Substitutions in a helical minibinder directed at a cupin barrel

A loop glycine, flanked by a proline and a glutamate, left a stretch of backbone open at the binding site of the target, a Cupin 2 conserved barrel domain protein from the Terrabacteria group. An 83-residue minibinder was varied against this site. All structures and binding changes described here were computational predictions, not experimental observations.

Target sequence: MQVIRKGSAPVERGTTFTGETTLERYLAGGAEGISLSVVHFKDGSRTHWHEHPGEQILFILEGRGRVGTEDEEIEVGPGDVIYTGPGERHWHGAAPGASMTHISITRGGPPVWGEPPE

Starting binder sequence: SLLEQRLADALRRLRKALPKADRNPFAAAFIRAFHRVQEEMGPGADPAEVERRIRERARGALEPFFERYPHVRRLFDEIFGPR

Structure prediction before any mutation:
Amino acid sequence: MQVIRKGSAPVERGTTFTGETTLERYLAGGAEGISLSVVHFKDGSRTHWHEHPGEQILFILEGRGRVGTEDEEIEVGPGDVIYTGPGERHWHGAAPGASMTHISITRGGPPVWGEPPE
Amino acid sequence: SLLEQRLADALRRLRKALPKADRNPFAAAFIRAFHRVQEEMGPGADPAEVERRIRERARGALEPFFERYPHVRRLFDEIFGPR
Repeated sequence: MQVIRKGSAPVERGTTFTGETTLERYLAGGAEGISLSVVHFKDGSRTHWHEHPGEQILFILEGRGRVGTEDEEIEVGPGDVIYTGPGERHWHGAAPGASMTHISITRGGPPVWGEPPE
Repeated sequence: SLLEQRLADALRRLRKALPKADRNPFAAAFIRAFHRVQEEMGPGADPAEVERRIRERARGALEPFFERYPHVRRLFDEIFGPR
């Protein structure tokens, strides 16, 4: 059993985002394990389009978010859970003019990052 | 990286050539092949050799899709070159 304390992970600036986004990586499980990060989106920042080889779960902690696929865009808020399956191309982030914080849990290794969303 | 950007661009083109039901399984299989080669070759490997190994590994992993959709195989070969 392992307890990892809130605030014990270094805060890093993200590079595959449209604006200011910082991350705290609490678990780095690699291709065979589970990774967990807390991600802080500022001022409408969003991920680029991406897909993972495995599953991704997002749990919204604070603020107002949006998530998108090629077919839809949906607003999300605190307590909401977003699931994306293996290979599902999507983006997520803060709603326009808002900030948002979510947990990201992934399995199967890092995503492939594409272009910024429109 | 340049290699990751090429993978992302290739996936975008190849997904559009597939029926919707096959897009996500195809992408997952391709990304897994990509990561396997990167792990096997490690940092500092020759980028051209890494790309060649990715093409070989991905072609093998994606064979079930190519048998069902020969036009997707042709598009893959157009993007990455034949063997």

Initially, helix 2 of the binder laid Asn24, Ala27 and Ala28 along the target's Pro86–Gly87–Glu88 loop, with Ile31 against target Glu51, Pro53 and Val112. From helix 1, Arg12 paired with target Glu115, and Arg15 hydrogen-bonded to the Gly87 backbone. All substitutions were made in the binder, and each step was compared with the parent sequence, meaning the best design up to that point.

Leu7Ile + Ala27Ser gave a predicted gain in affinity. In helix 1, Ile7 reached target Val112, where leucine had made no lasting contact. In helix 2, Ser27 stayed against target Gly87 and added a hydrogen bond to Glu51, whose carboxylate is a natural partner for a hydroxyl. Binder Arg15 also gained a salt bridge to target Glu70, while binder Leu11 left Glu51. Either substitution could have been responsible, and both were carried forward.

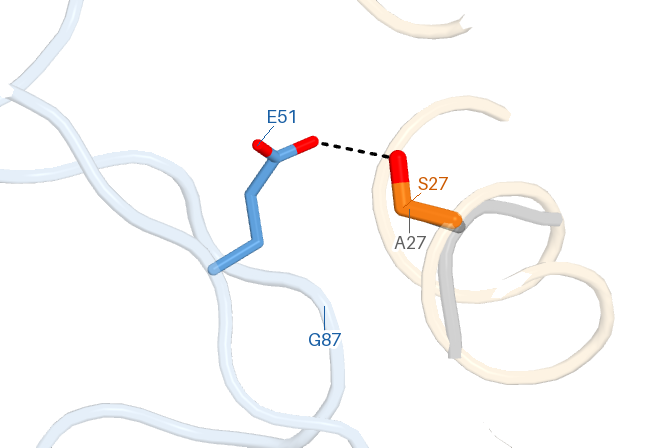
Ala27Ser beside target Glu51 and Gly87, with the old side chain in gray, the new one in orange and target residues in blue. These views use one predicted model apiece and draw its polar contacts as dashes; some don't hold up in repeat predictions, and the text doesn't count them.

For Arg15Asn, the computed verdict was a large loss. Arginine had spanned target Glu70, the Gly87 backbone and Arg89, whereas the short, neutral asparagine held none of them. The bond from binder Ser27 to target Glu51 also disappeared. New contacts from binder Glu4 to target Val112 and Trp113 apparently could not compensate for the lost reach.

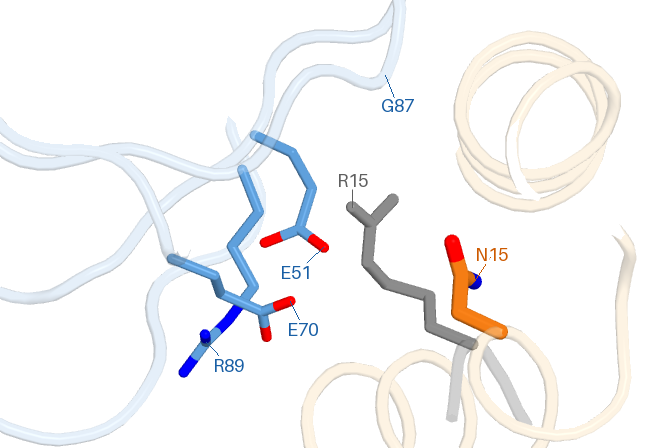
Arg15Asn with target Glu51, Glu70, Gly87 and Arg89.

When Asn24Thr was tried, modelled binding dropped sharply. Both side chains rested against target Gly87 and Glu88, and binder Leu11 regained contact with target Glu51, so the contacts did not explain the result. A β-branched residue may have been a poor fit at this point in helix 2.

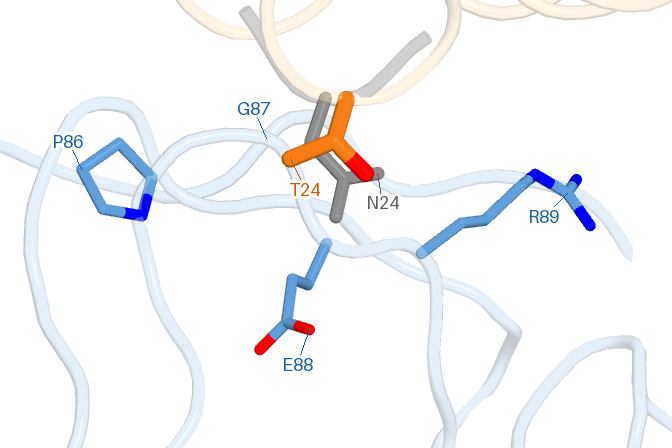
Asn24Thr beside the target loop from Pro86 to Arg89.

In the Glu4Gly + Ala8Ile + Arg12Tyr variant, predicted recognition of the target was far poorer than in the parent sequence. No reliable bound arrangement emerged. In the parent, these helix 1 positions had supplied glancing contacts near target Val112 and the salt bridge from Arg12 to target Glu115. Loss of that charge, added bulk at position 8 or a helix loosened by glycine could each have contributed.

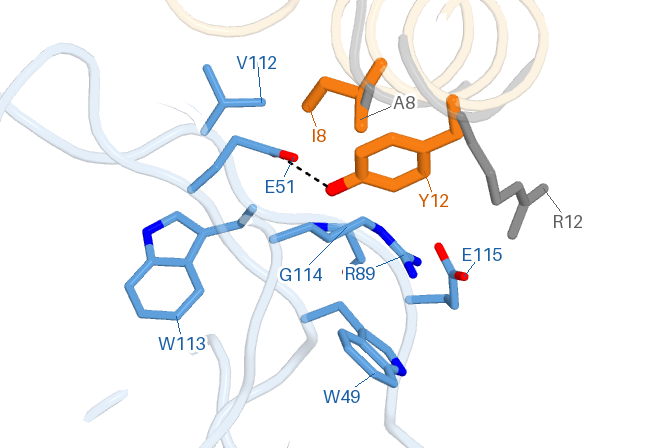
Arg12Tyr and Ala8Ile with target residues including Arg89, Val112, Trp113 and Glu115.

Ala21Glu + Phe34Lys + Glu39Asp, all in helix 2, read as a gain in predicted affinity. Position 21 stayed clear of the target, Lys34 lay against target Val112 as phenylalanine had, and position 39 still only grazed target Ala31. Lysine's methylene groups can cover a small nonpolar side chain, but the unchanged contacts gave no reason for the gain. All three substitutions entered the parent sequence.

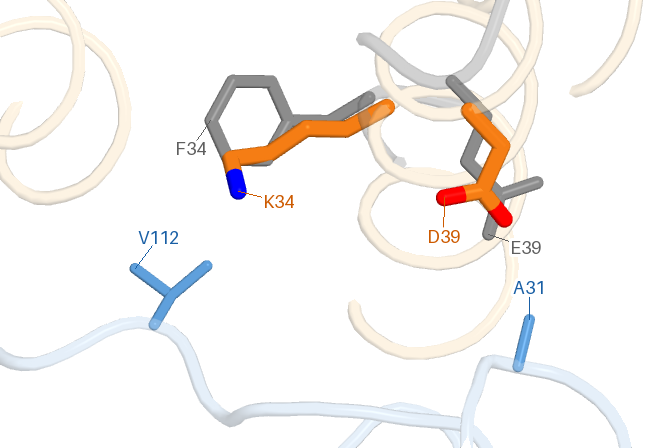
Phe34Lys and Glu39Asp with target Ala31 and Val112.

Evaluation of Arg12Trp + His35Met returned a large predicted loss. Trp12 leaned on target Arg89 but gave up the Glu115 salt bridge. In helix 2, His35 had hydrogen-bonded to the backbone of target Gly108 and Pro110, whereas methionine lay along that loop without bonding to it. Both substitutions traded polar interactions for packing, and either trade may have been costly.

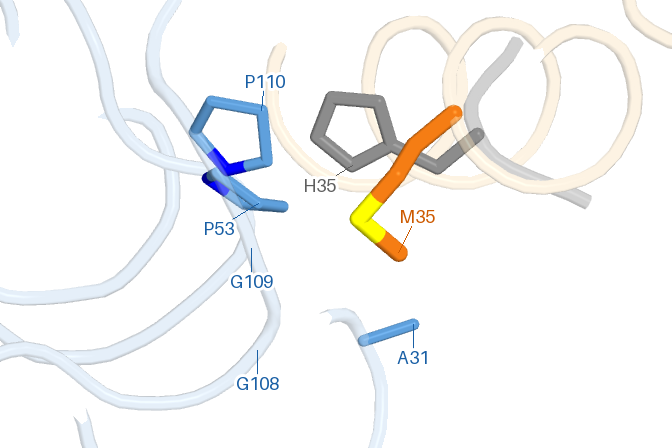
His35Met with target Ala31, Pro53, Gly108, Gly109 and Pro110.

With Arg32Asp + Asp39Pro, computed binding fell steeply, and the binder could not be placed with confidence. Arg32 in helix 2 had donated a hydrogen bond to the backbone of target Pro53, which an aspartate side chain cannot do. Asp39 had made little contact, but proline there may have disturbed the helix.

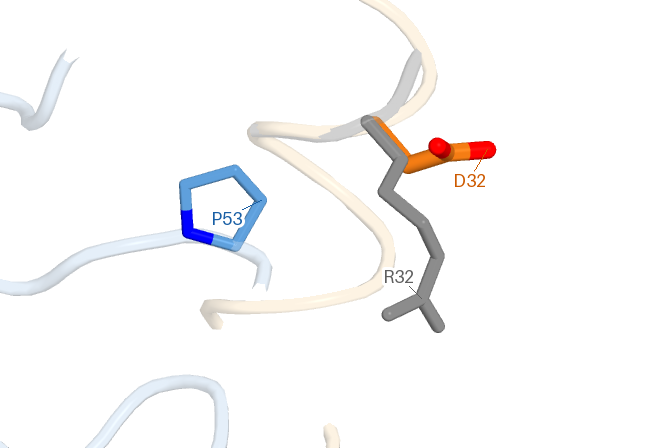
Arg32Asp near target Pro53, with the variant laid onto the parent's pose.

The Leu11Lys + Ala28Leu + Lys34Arg variant was predicted to recognize the target much less well than the parent sequence. Lys11 left target Val112 for a salt bridge with Glu51, and Arg34 scarcely reached that valine. Leu28 touched target Pro53 as well as Pro86, but the hydrogen bonds from binder Ser27 and Arg32 were lost. Plausibly, Val112 was left less covered, or the larger residue at position 28 displaced helix 2.

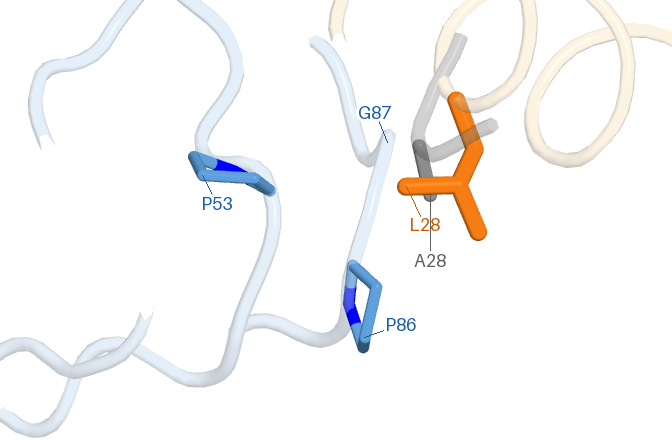
Ala28Leu with target Pro53, Pro86 and Gly87.

Asp39Glu probably made no real difference to predicted affinity. Both acids only brushed target Ala31, so the extra methylene had little to act on. The parent sequence kept Asp39.

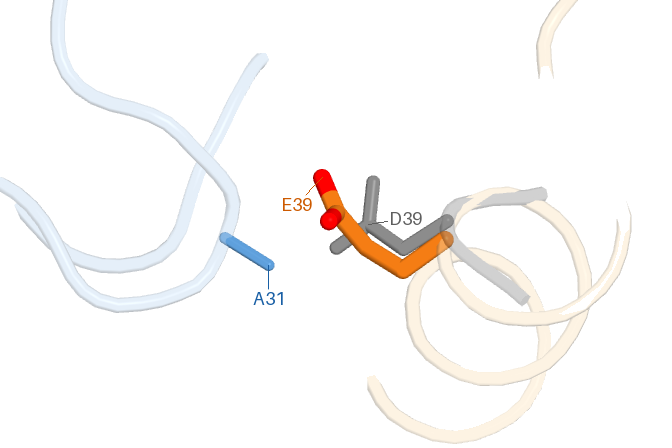
Asp39Glu beside target Ala31.

The computed verdict on Arg23Met + Arg36Phe + Asp39Tyr was a large loss, with no dependable model of the complex. In the parent, Arg23 had lightly touched target Glu70, Asp39 had skimmed target Ala31, and Arg36 had lacked a stable partner. Such sparse contacts explained little, although replacing three charged residues on helix 2 with largely nonpolar ones may have changed how the binder presented its surface.

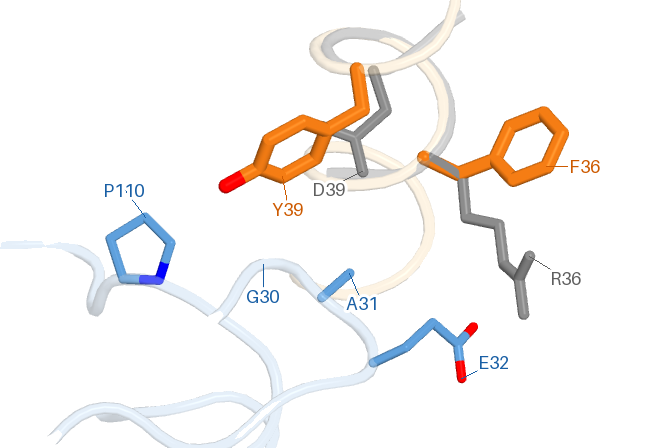
Asp39Tyr and Arg36Phe laid onto the parent's pose, with target Gly30, Ala31, Glu32 and Pro110.

On introducing Asn24Gln + His35Tyr, modelled binding dropped. Gln24 added a hydrogen bond to the backbone of target Pro86. Tyr35 extended to target Gly30 and Ala31 but forfeited the backbone bonds to Gly108 and Pro110, and binder Arg15 lost its bond to target Gly87. The lost backbone bonds may have outweighed the new one.

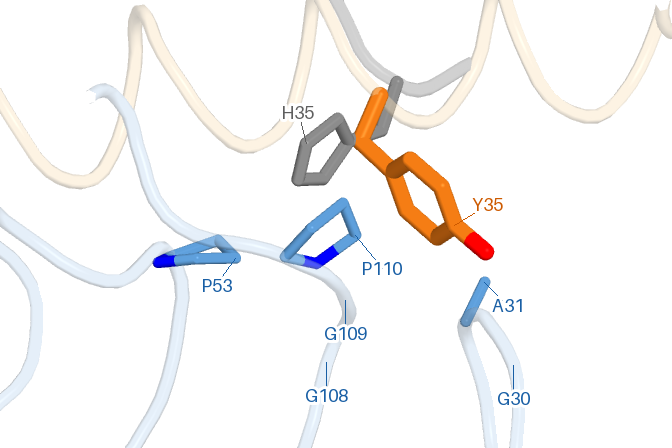
His35Tyr with target Gly30, Ala31, Pro53 and Gly108 to Pro110.

In the His35Asn variant, predicted recognition was improved over the parent sequence. Asparagine kept the backbone bonds to target Gly108 and Pro110 while shifting its packing from Pro53, Gly109 and Pro110 to Ala31. Binder Arg36 now also met target Ala31, and binder Asp39 bonded to its backbone, although binder Arg15 released target Glu70 and Arg89. The compact amide probably preserved histidine's polar role while letting this part of helix 2 settle closer. This variant became the parent sequence.

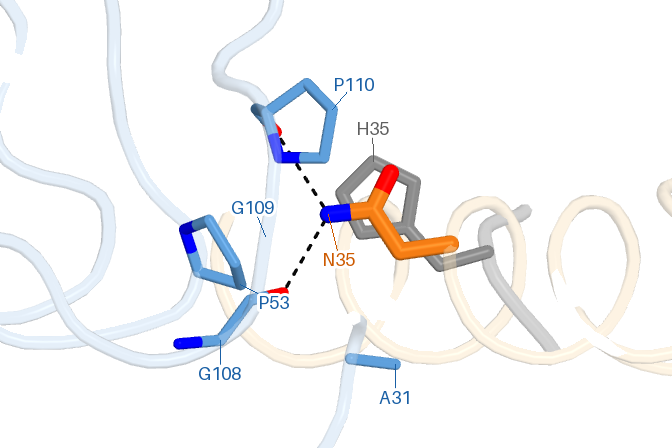
His35Asn with target Ala31, Pro53 and Gly108 to Pro110.

Ala29Glu + Lys34Gln + Asp39Glu amounted to a loss in predicted affinity. Position 29 remained off the interface, and Glu39 kept the backbone bond to target Ala31. Gln34, however, made only marginal contact with target Val112, and binder Asn35 no longer rested on Ala31. Thinner coverage of the valine was one possible cause.

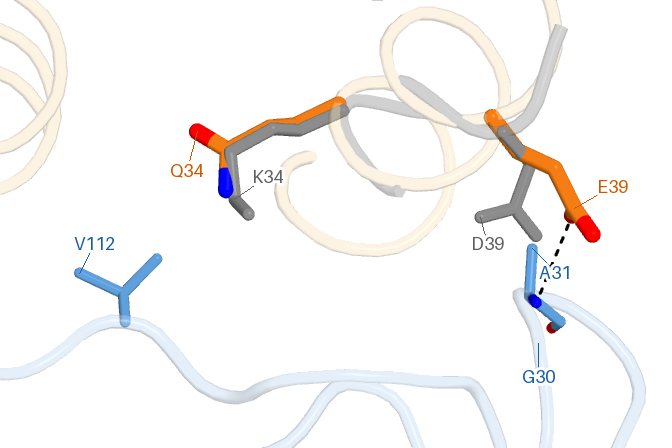
Asp39Glu and Lys34Gln with target Gly30, Ala31 and Val112.

Assessed alone in the Asn35 background, Asp39Glu was computed to be about neutral. The hydrogen bond to target Ala31 survived, while binder Asn35 and Arg36 lost their packing there. This suggested that the packing was dispensable and that the preceding loss involved position 29 or 34. Asp39 was again retained.

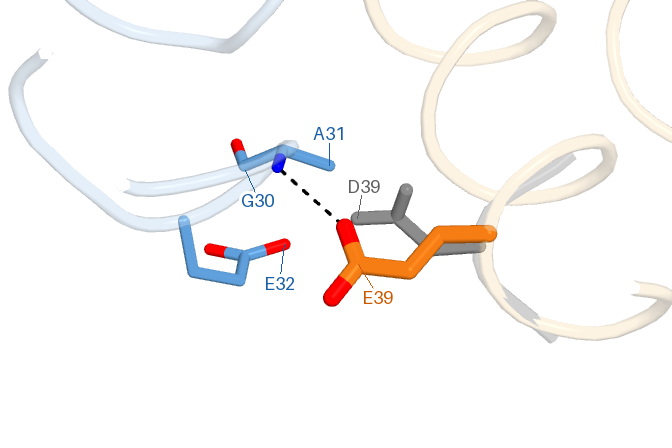
Asp39Glu with target Gly30, Ala31 and Glu32.

When Arg15Gln + Asp39Ala was tried, binding declined in the model. Gln15 lay only loosely near target Glu51, Gly87 and Arg89, without arginine's bond to the Gly87 backbone. Ala39 lost the bond to target Ala31, and binder Asn35 and Arg36 also came away from that residue. Each helix thus gave up a backbone hydrogen bond, and their contributions could not be separated.

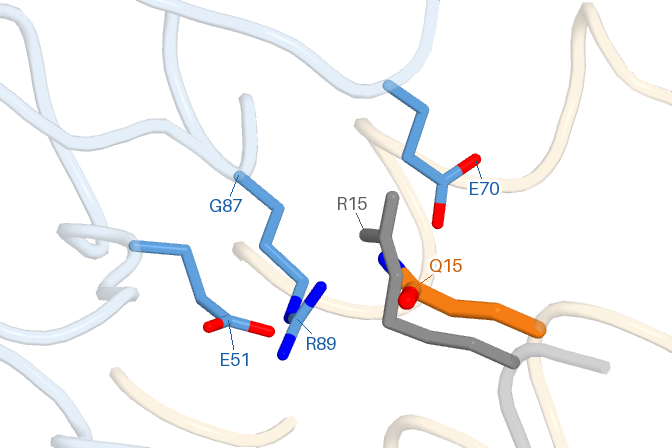
Arg15Gln with target Glu51, Glu70, Gly87 and Arg89.

Recognition by the Asn24Ser + Ala28Tyr variant was predicted to be far below that of the parent sequence. Ser24 retained target Gly87 but lost Glu88, and Tyr28 met the same target prolines as alanine, Pro53 and Pro86. Binder Arg15 gained salt bridges to target Glu51 and Glu70, yet binder positions 35, 36 and 39 lost their hold on target Ala31. The ring may have tilted helix 2, or serine may have covered the loop too sparsely.

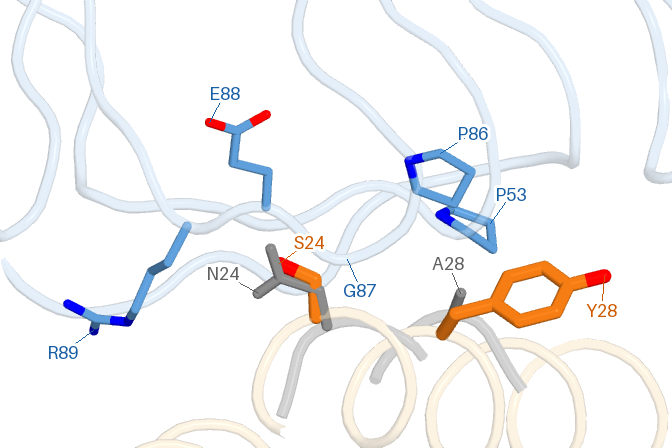
Asn24Ser and Ala28Tyr with target Pro53 and Pro86 to Arg89.

Arg12Tyr + Ala28Glu + Lys34Glu brought a large loss in expected affinity and yielded no trustworthy binding geometry. Arg12 had been only weakly engaged with target Glu115 in this parent, while Ala28 had faced target Pro53 and Pro86, and Lys34 had covered target Val112. Carboxylates would presumably suit neither these nonpolar patches nor their acidic surroundings.

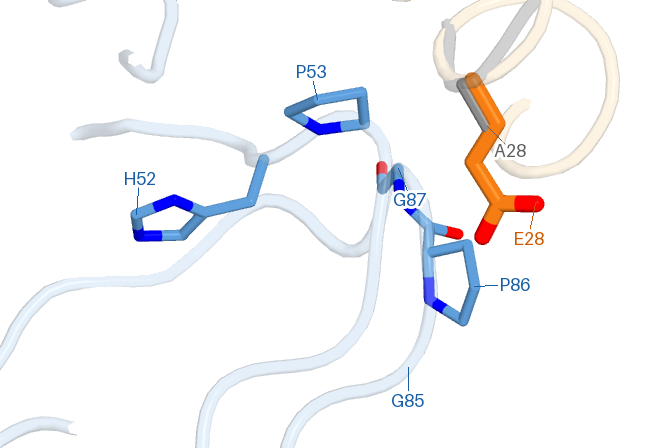
Ala28Glu laid onto the parent's pose, with target His52, Pro53 and Gly85 to Gly87.

For Ile31Val + Arg32Asp + Asp39Glu, the prediction was a severe loss, and the binder's placement was uncertain. Valine shortened a side chain that had sat among target Glu51, Pro53 and Val112. Aspartate put a like charge where binder Arg32 had formed a salt bridge with target Glu32. Because Asp39Glu alone had been about neutral, one or both of these changes were the likelier cause.

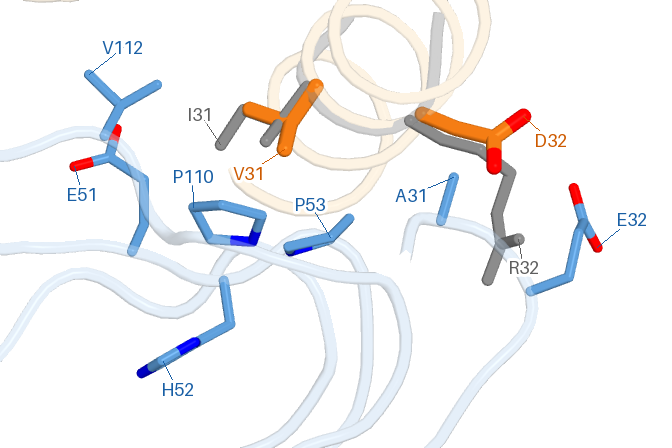
Ile31Val and Arg32Asp laid onto the parent's pose, with target residues including Glu32, Glu51, Pro53 and Val112.

The best design overall carried Leu7Ile + Ala21Glu + Ala27Ser + Phe34Lys + His35Asn + Glu39Asp. It was predicted to bind far better than the starting design, with a confidently modelled interface. The early Ile7 contact and Ser27 hydrogen bond were no longer among its steady interactions.

Final binder sequence: SLLEQRIADALRRLRKALPKEDRNPFSAAFIRAKNRVQDEMGPGADPAEVERRIRERARGALEPFFERYPHVRRLFDEIFGPR

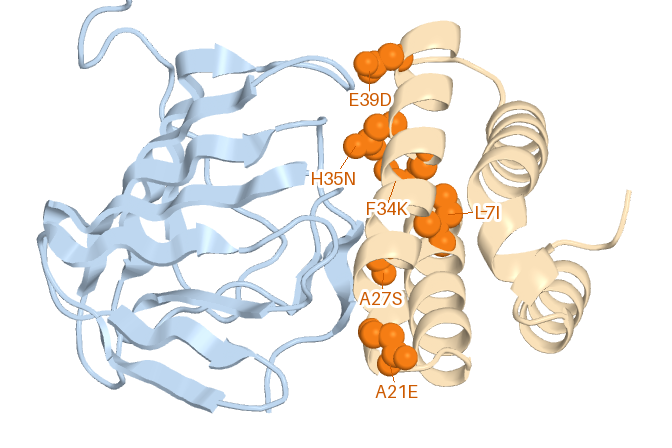
The whole final complex, with the target in pale blue, the binder in pale orange and side chains that differ from the start as orange spheres.

Taken together, the predictions favored a helix lying close to the target's loops and hydrogen-bonding to their backbone. The clearest evidence came from single substitutions. These supported a long donor, arginine, at binder position 15 for target Gly87, asparagine at 24 against target Gly87 and Glu88, and a compact polar asparagine at 35 for target Gly108 and Pro110. Aspartate and glutamate served about equally at 39, beside target Ala31. Combined substitutions more tentatively favored small residues at binder positions 27 and 28, aliphatic surface from Leu11, Ile31 and Lys34 around target Val112, and arginines at 32 and 36 facing target Glu32.

The predictions disfavored shortening Arg15 or replacing Asn24. Variants with bulk at position 28, acids at 28, 32 or 34, aromatics at 12, or a residue at 35 that gave up the backbone bonds also fared poorly, although each carried other substitutions. Extra salt bridges to the target's glutamates did not rescue designs that had lost hydrogen bonds to its backbone.